Variants of a minibinder against a Vibrio DUF3135 domain-containing protein

The target was a DUF3135 domain-containing protein from Vibrio.

Target sequence: MTDAVFKEMQASMKALNRAAQSAIGDEQFEIREQQHELFMRLDRWVLAKSDKSSSEVAIAIELLKQQQNVAIEAEEALDSHAKLLKISKKVIEAIDKILDAVS

Starting binder sequence: MTDREKLFNLFEDFLLGYADFIDTVMQGENPDDDFAILAEALEALVAQAEKMGKKKLIREIRSSFRRAQSIRAAQ

Predicted complex (target, then binder):
């Protein structure tokens, strides 16, 4: 099966994990909160079981890839943690738009 | 390591294990090894969550695991 959104969500969860491991204190916990939010959407995505071919899917894939790239920047201890949290919230919003339409 | 840090580490093991299990099933491969890892991750996570009184979290992760059980049984 070639569910591109699922594969990108899985990749983003792994990227968030690496970024969280390089962070300390409240920044680590904020990143892990975003990882938890993404997991909840991955779980709902698995349940949805419908073919989701739309422009919203393309937007979600792009945002997930951006999240992965920003997580790499944050892993390098750059000033990217705030940027990572911002993109992560956009990812959640994009996935929720799709999931809410399918529900 | 604090209880909060232990909980997050164990929760991460469960999250990644769940996604890996689902990915294996979606590829049409045998998920038994992934399922065994997920079951161990669940037990460790539930134990830590019970120690901390996180009843809502326990219900959520048990629900996700029951879904994994159902998916595995259908293979």
């Amino acid at each position: 099966m070639t569910d591109a959104v699922f594969k990108e969500m899985q990749a983003s969860m792994k990227a968030l994990n690496r970024a969280a491991q390089s962070a300390i204190g409240d920044e680590q916990f904020e990143i892990r909160e975003q990882q938890h939010e993404l997991f909840m959407r991955l779980d709902r995505w698995v349940l949805a079981k419908s073919d989701k071919s739309s422009s919203e899917v393309a937007i979600a894939i792009e945002l997930l890839k951006q999240q992965q790239n920003v997580a790499i920047e944050a892993e390098e201890a750059l000033d990217s943690h705030a940027k990572l949290l911002k993109i992560s919230k956009k990812v959640i919003e994009a996935i929720d738009k799709i999931l809410d339409a399918v529900s | 390591m604090t209880d909060r840090e232990k909980l997050f580490n164990l929760f991460e093991d469960f999250l990644l294990g769940y996604a890996d299990f689902i990915d294996t099933v979606m590829q049409g491969e045998n998920p038994d090894d992934d399922f065994a890892i997920l079951a161990e991750a669940l037990e460790a996570l539930v134990a830590q969550a019970e120690k901390m009184g996180k009843k809502k979290l326990i219900r959520e992760i048990r629900s996700s695991f029951r879904r994994a059980q159902s998916i595995r049984a259908a293979q």

All structures and changes in binding were computed, and none was measured.

The first step put leucine in place of Asp20 in the binder's first helix and valine in place of Ile71 in its third. Asp20 had formed a hydrogen bond with target Gln10 and a salt bridge with Lys14, while Ile71 had grazed target Val46. The pair was likely a large setback. No reliable complex was modelled, perhaps because leucine could make neither polar contact, although the swaps were not separated.

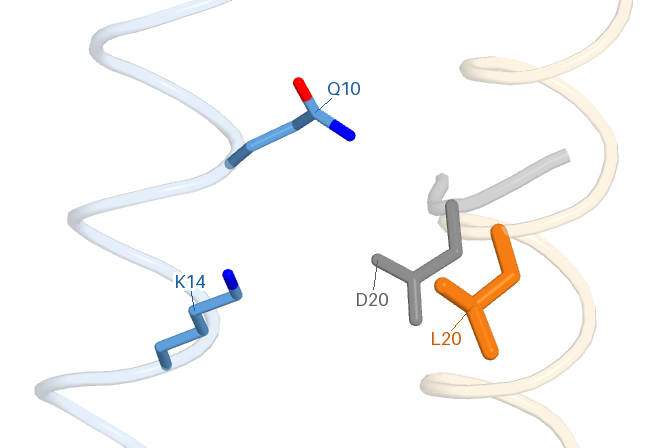
Leucine (orange) in place of binder Asp20 (gray), with target Gln10 and Lys14 (blue). Each close-up shows one of several predicted models, with close polar atoms joined by dashes; some don't hold up in repeat predictions, and the text doesn't count them.

The second step put isoleucine in place of first-helix Asp23 and tyrosine in place of third-helix Ser64. Asp23 had rested against target Phe6 and Gln10 and paired with Lys7; Ser64 had hydrogen-bonded to target Asp43. Once both were introduced, the predicted interaction weakened sharply. The binder could not be placed with confidence, and either loss of a small polar group might have contributed.

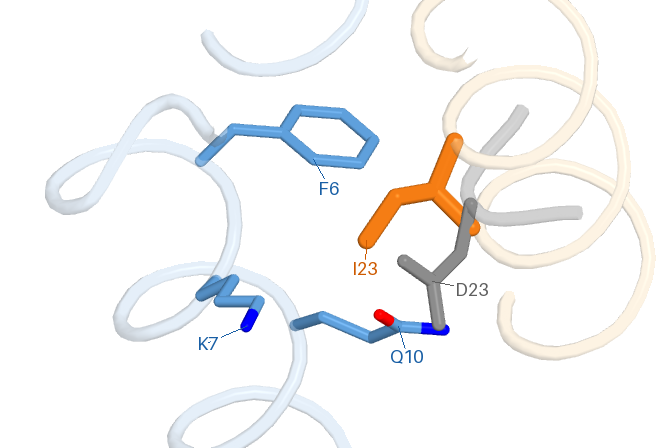
Isoleucine in place of binder Asp23, with target Phe6, Lys7 and Gln10.

Next came lysine in place of Arg4, which lay against target Phe29 near the start of the first helix. The swap seemed to diminish predicted affinity. Lys4 held no lasting contact, although binder Ser64 and Arg67 gained packing against target Phe39 and Asp43, respectively. Since the charge was conserved, arginine's flat guanidinium group probably suited the aromatic ring better.

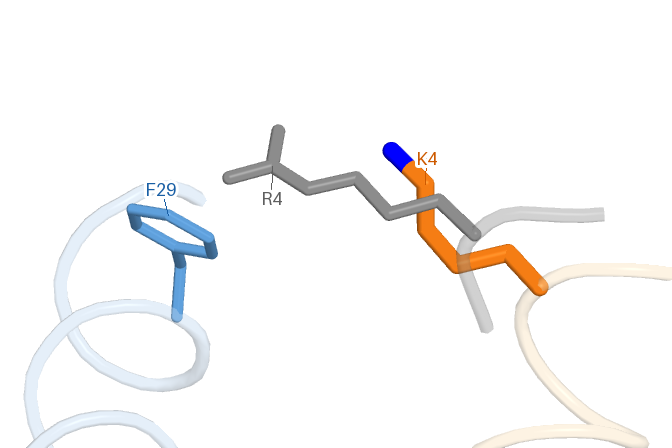
Lysine in place of binder Arg4, with target Phe29.

The fourth step put phenylalanine in place of Leu15, which met target Gln35 and Phe39 midway along the first helix. The prediction classed this mutant as affinity-reducing. It yielded no dependable bound structure, possibly because the site lacked room for a rigid ring.

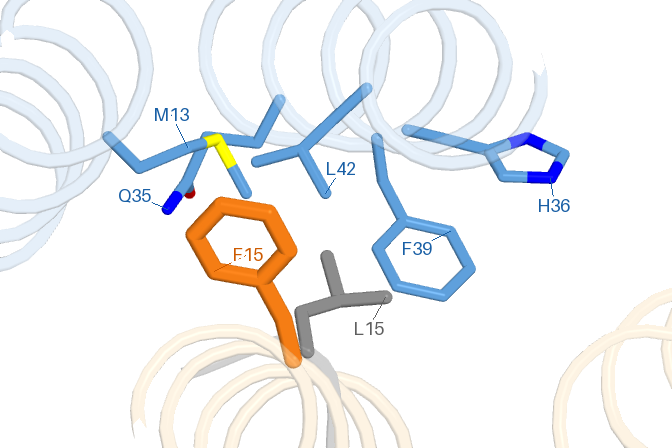
Phenylalanine in place of binder Leu15, with target Met13, Gln35 and Phe39.

Threonine in place of Asp20 was then combined with glutamine in place of Ser64. The old residues had bonded to target Gln10 and Lys14, and to Asp43, respectively. The combination was likely a major setback. Its binding geometry was unresolved, but the result suggested that polarity alone was insufficient at one or both positions.

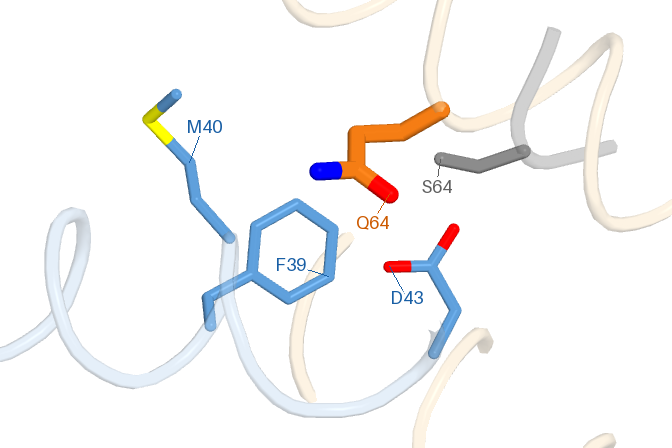
Glutamine in place of binder Ser64, with target Phe39, Met40 and Asp43.

The sixth step put lysine in place of Tyr18 and glutamate in place of Asp20, the partner of target Gln10 and Lys14. From the first helix, Tyr18 had nestled against target Phe39, Leu42 and Asp43, hydrogen-bonding to the last. With these swaps, the computed interaction weakened greatly. No convincing complex emerged. Loss of the ring was a plausible cause, as was the longer acid at position 20.

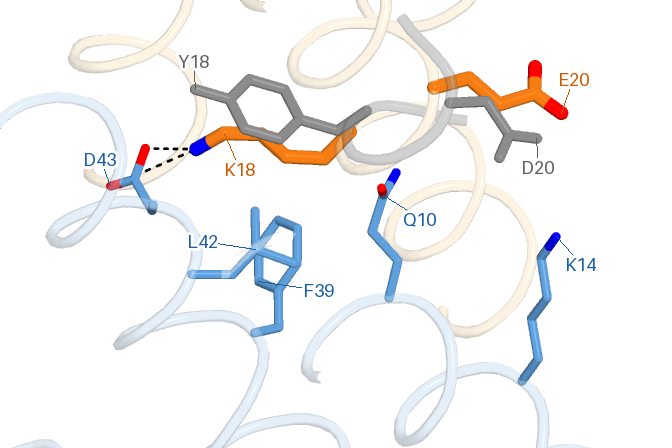
Lysine and glutamate in place of binder Tyr18 and Asp20, with target Gln10, Lys14, Phe39, Leu42 and Asp43.

Isoleucine in place of Leu15 came next, with glycine in place of third-helix Glu60. Leu15 had contacted target Gln35 and Phe39, whereas Glu60 had only brushed target His36 and Met40. Together they seemed to diminish predicted affinity severely, and the binder's placement became uncertain. Isoleucine branches close to the backbone and glycine tends to destabilize helices, so either could have disturbed the fit.

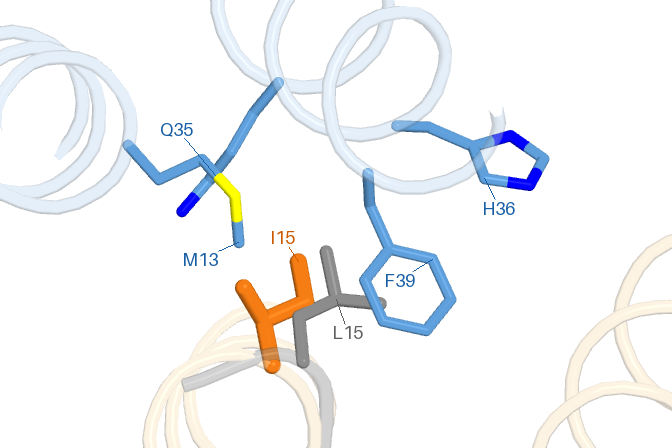
Isoleucine in place of binder Leu15, with target Met13, Gln35 and Phe39.

The eighth step, still on the starting design, put tyrosine in place of Phe8, a first-helix residue lying against target Phe29 and Arg32. The prediction classed the mutant as strongly affinity-enhancing, and it became the current lead. Tyr8 kept both partners, while binder Asp23 and Met26 lost packing against target Phe6 and Met1, respectively. The hydroxyl may have suited the polar surroundings, but the contacts did not explain so large a gain.

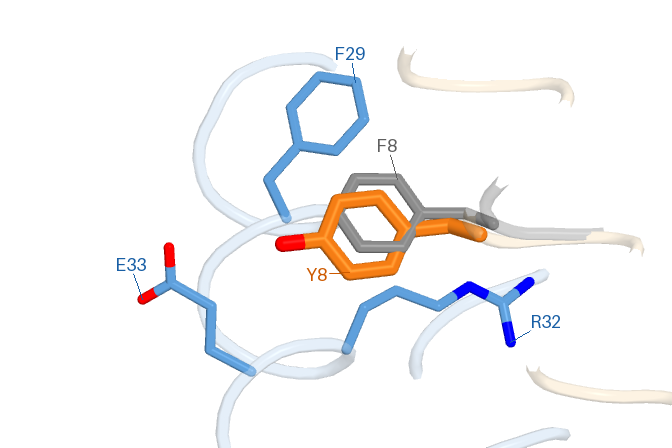
Tyrosine in place of binder Phe8, with target Phe29, Arg32 and Glu33.

Leucine in place of Asp20 was then tried alone on the current lead, removing the carboxylate that had engaged target Gln10 and Lys14. The swap was likely a large setback. No trustworthy complex was obtained, suggesting that a hydrophobic side chain was poorly tolerated beside these polar residues even with binder Ile71 unchanged.

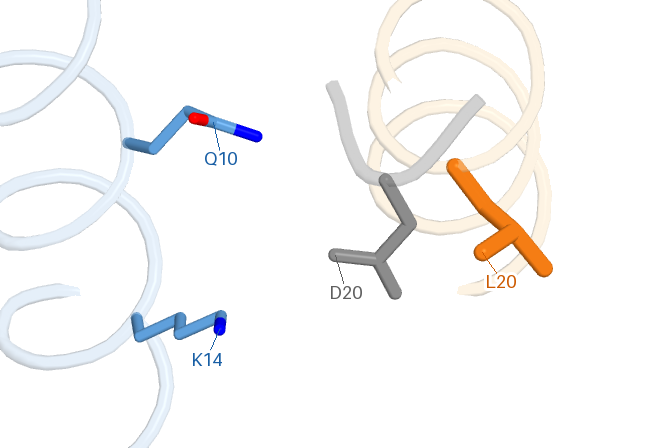
Leucine in place of binder Asp20, with target Gln10 and Lys14.

The tenth step put serine in place of Asp23 and lysine in place of third-helix Leu57. Asp23 had touched target Gln10 and formed a salt bridge with Lys7; Leu57 had skimmed target His36. Once these were introduced, the modelled interaction weakened. Ser23 only grazed target Phe6 and Gln10, Lys57 paired with target Glu33, and binder Arg67 gained packing against target Asp43. The new salt bridge may have failed to make up for the lost one.

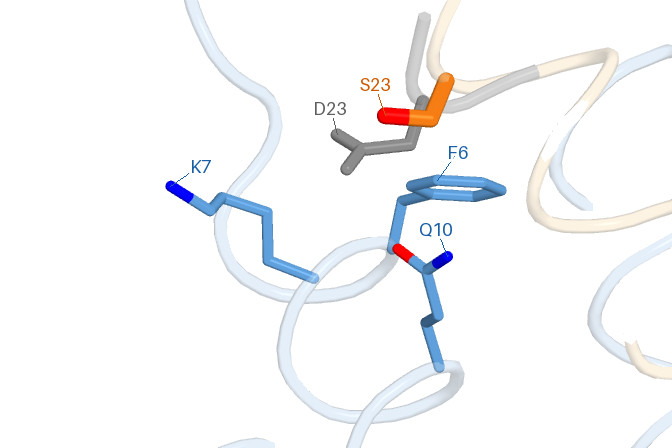
Serine in place of binder Asp23, with target Phe6, Lys7 and Gln10.

Phenylalanine in place of Ile22 altered a first-helix contact with target Phe6 and Val46. The swap seemed to diminish predicted affinity greatly. No bound arrangement could be assigned reliably. As both residues are hydrophobic, the ring's size or shape was the probable difficulty.

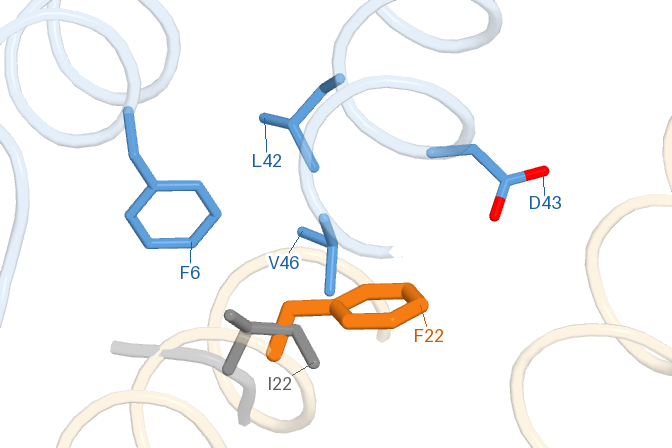
Phenylalanine in place of binder Ile22, with target Phe6, Leu42 and Val46.

The twelfth step put glutamine in place of first-helix Glu12 and alanine in place of Leu57. Glu12 had hydrogen-bonded to target Asn17 and paired with Arg32, while Leu57 had lightly touched target His36. The prediction classed this mutant as strongly affinity-reducing. Gln12 lay against target Asn17 and bonded to Gln35, Ala57 had no stable partner, and binder Asn9 bonded to target Arg32. Binder Leu15 and Ser64 lost their contacts with target Gln35 and Asp43, so the cost may have reflected a wider rearrangement attributable to neither swap alone.

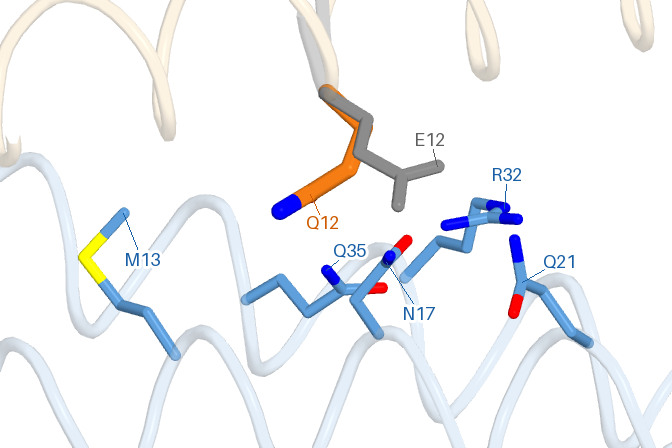
Glutamine in place of binder Glu12, with target Asn17, Arg32 and Gln35.

Glutamate in place of Asp23 lengthened the acid that had contacted target Lys7 and Gln10. This was likely a setback. Glu23 hydrogen-bonded to Gln10 but lost the salt bridge to Lys7, suggesting that the position of the charge mattered as well as its sign.

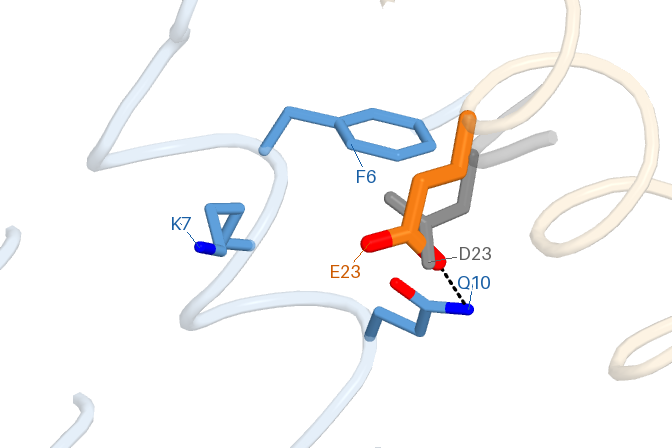
Glutamate in place of binder Asp23, with target Phe6, Lys7 and Gln10.

The fourteenth step put proline in place of Arg4 and isoleucine in place of Leu16, both in the first helix. Arg4 had rested on target Phe29, and Leu16 on target Met13, Lys14 and Asn17. With both present, the predicted interaction weakened sharply. Pro4 made no persistent contact, Ile16 kept only Asn17, and binder Ala19 lost its contact with target Gln10. Reduced packing at either site could have been responsible.

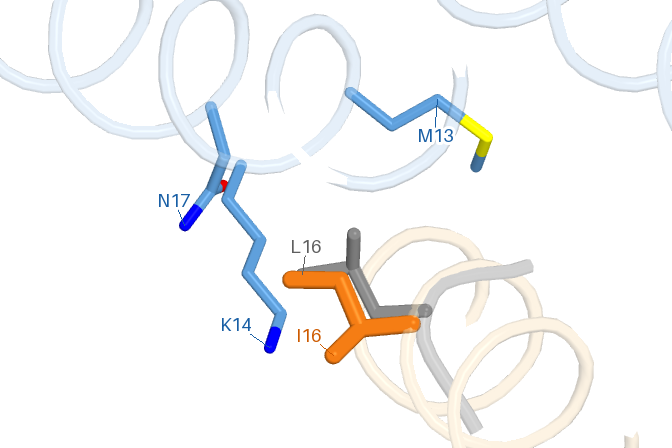
Isoleucine in place of binder Leu16, with target Met13, Lys14 and Asn17.

Methionine in place of Leu16 was next paired with leucine in place of third-helix Ile58. Leu16 had touched target Met13, Lys14 and Asn17, whereas Ile58 had no regular target partner. The pair seemed to enhance predicted affinity, and both swaps joined Tyr8 in the current lead. Met16 lay against Met13 and Lys14, Leu58 stayed off the interface, and binder Glu5 gained a hydrogen bond to target Gln28. Flexible methionine may have fitted better, though an effect of Leu58 within the binder was not excluded.

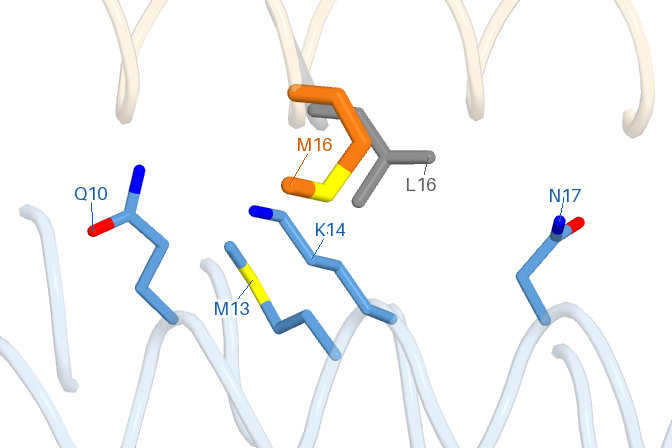
Methionine in place of binder Leu16, with target Met13, Lys14 and Asn17.

The sixteenth step put glycine in place of Asp20 and tyrosine in place of third-helix Arg67. In the current lead, Asp20 had hydrogen-bonded to target Gln10, and Arg67 had paired with target Asp43 and leaned on Leu47. The prediction classed the mutant as strongly affinity-reducing. No credible complex resulted, possibly because glycine loosened the helix or tyrosine could not supply the salt bridge.

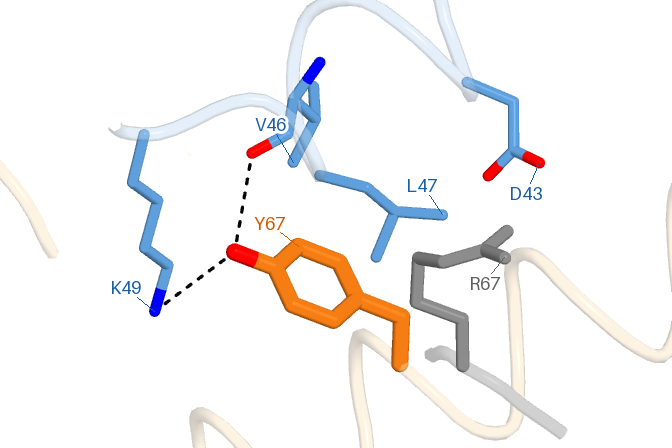
Tyrosine in place of binder Arg67, with target Asp43, Val46 and Leu47.

Tyrosine in place of Glu12 was then combined with alanine in place of Leu15. Glu12 had touched target Asn17, paired with Arg32 and bonded to Gln35; Leu15 had met target Met13, Gln35 and Phe39. The combination was likely an improvement, and both swaps entered the current lead. Tyr12 lay against target Lys14 and Asn17, and Ala15 kept only Phe39. Binder Glu5 gained packing against target Gln28 and binder Asn9 bonded to target Arg32, while binder Asp20 lost its bond to target Gln10. A small residue one turn from the new ring may have let the helix settle differently, but neither swap was tested alone.

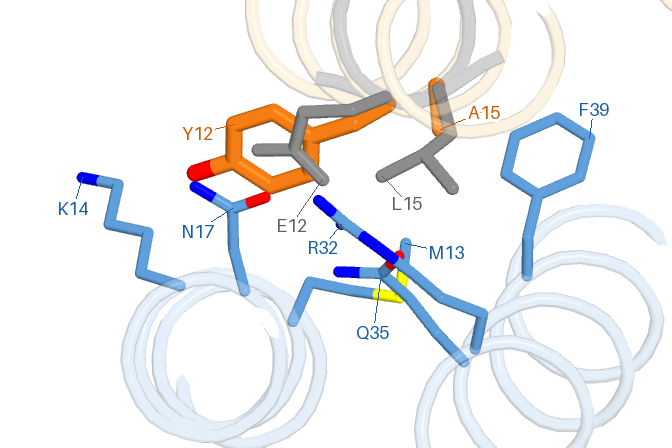
Tyrosine and alanine in place of binder Glu12 and Leu15, with target Lys14, Asn17, Arg32, Gln35 and Phe39.

The eighteenth step put glutamine in place of Glu5 and aspartate in place of Tyr8, early in the first helix. Glu5 had bonded to target Gln28 and touched Phe29; Tyr8 lay against target Phe29 and Arg32 and by then also hydrogen-bonded to Glu33. Once both were introduced, the predicted interaction persisted at about the same strength, and the current lead was retained. Gln5 kept the Gln28 bond and Asp8 touched Arg32, but both lost Phe29. Attraction between aspartate and arginine may have offset the lost packing.

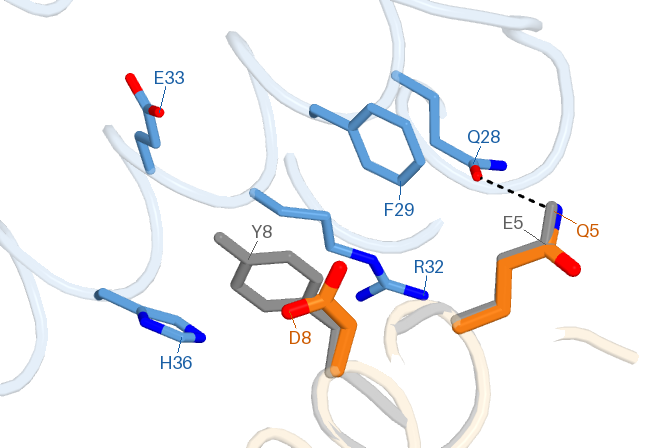
Glutamine and aspartate in place of binder Glu5 and Tyr8, with target Gln28, Phe29, Arg32 and Glu33.

The best design overall carried Tyr8, Tyr12, Ala15, Met16 and Leu58. It ranked far above the starting design in the predictions, and its interface was modelled with confidence.

Final binder sequence: MTDREKLYNLFYDFAMGYADFIDTVMQGENPDDDFAILAEALEALVAQAEKMGKKKLLREIRSSFRRAQSIRAAQ

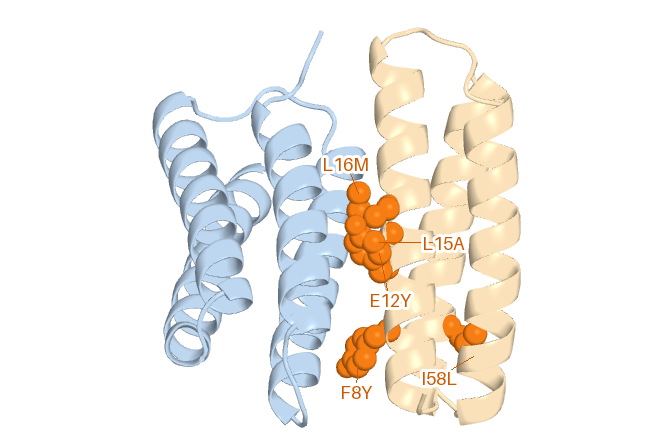
The final complex, with the target in pale blue, the binder in pale orange and side chains that differ from the start as orange spheres.

The predictions favored a binder whose first helix carried most of the interface. At one end, they preferred arginine to lysine at position 4, against target Phe29, and tyrosine to phenylalanine at position 8, against target Phe29 and Arg32, although Asp8 was tolerated alongside Gln5. In the middle, binder Phe11, Phe14, Ala15 and Tyr18 surrounded target Phe39. Aromatic Tyr12 was favored together with small Ala15, and flexible Met16, against target Met13 and Lys14, together with Leu58. Farther along, aliphatic Ile22 met target Phe6 and Val46, and the short acid Asp23 paired with target Lys7. Target Asp43 took hydrogen bonds from binder Tyr18 and Ser64 and a salt bridge from Arg67.

The predictions disfavored phenylalanine at binder positions 15 and 22, leucine at 20 and glutamate at 23, each tested alone. Every variant that replaced Asp20 fared far worse, although its role remained unclear because it had no steady target contact in the final model. Isoleucine at 15 or 16 and replacement of the partners of target Asp43 also appeared best avoided, on the weaker evidence of paired swaps.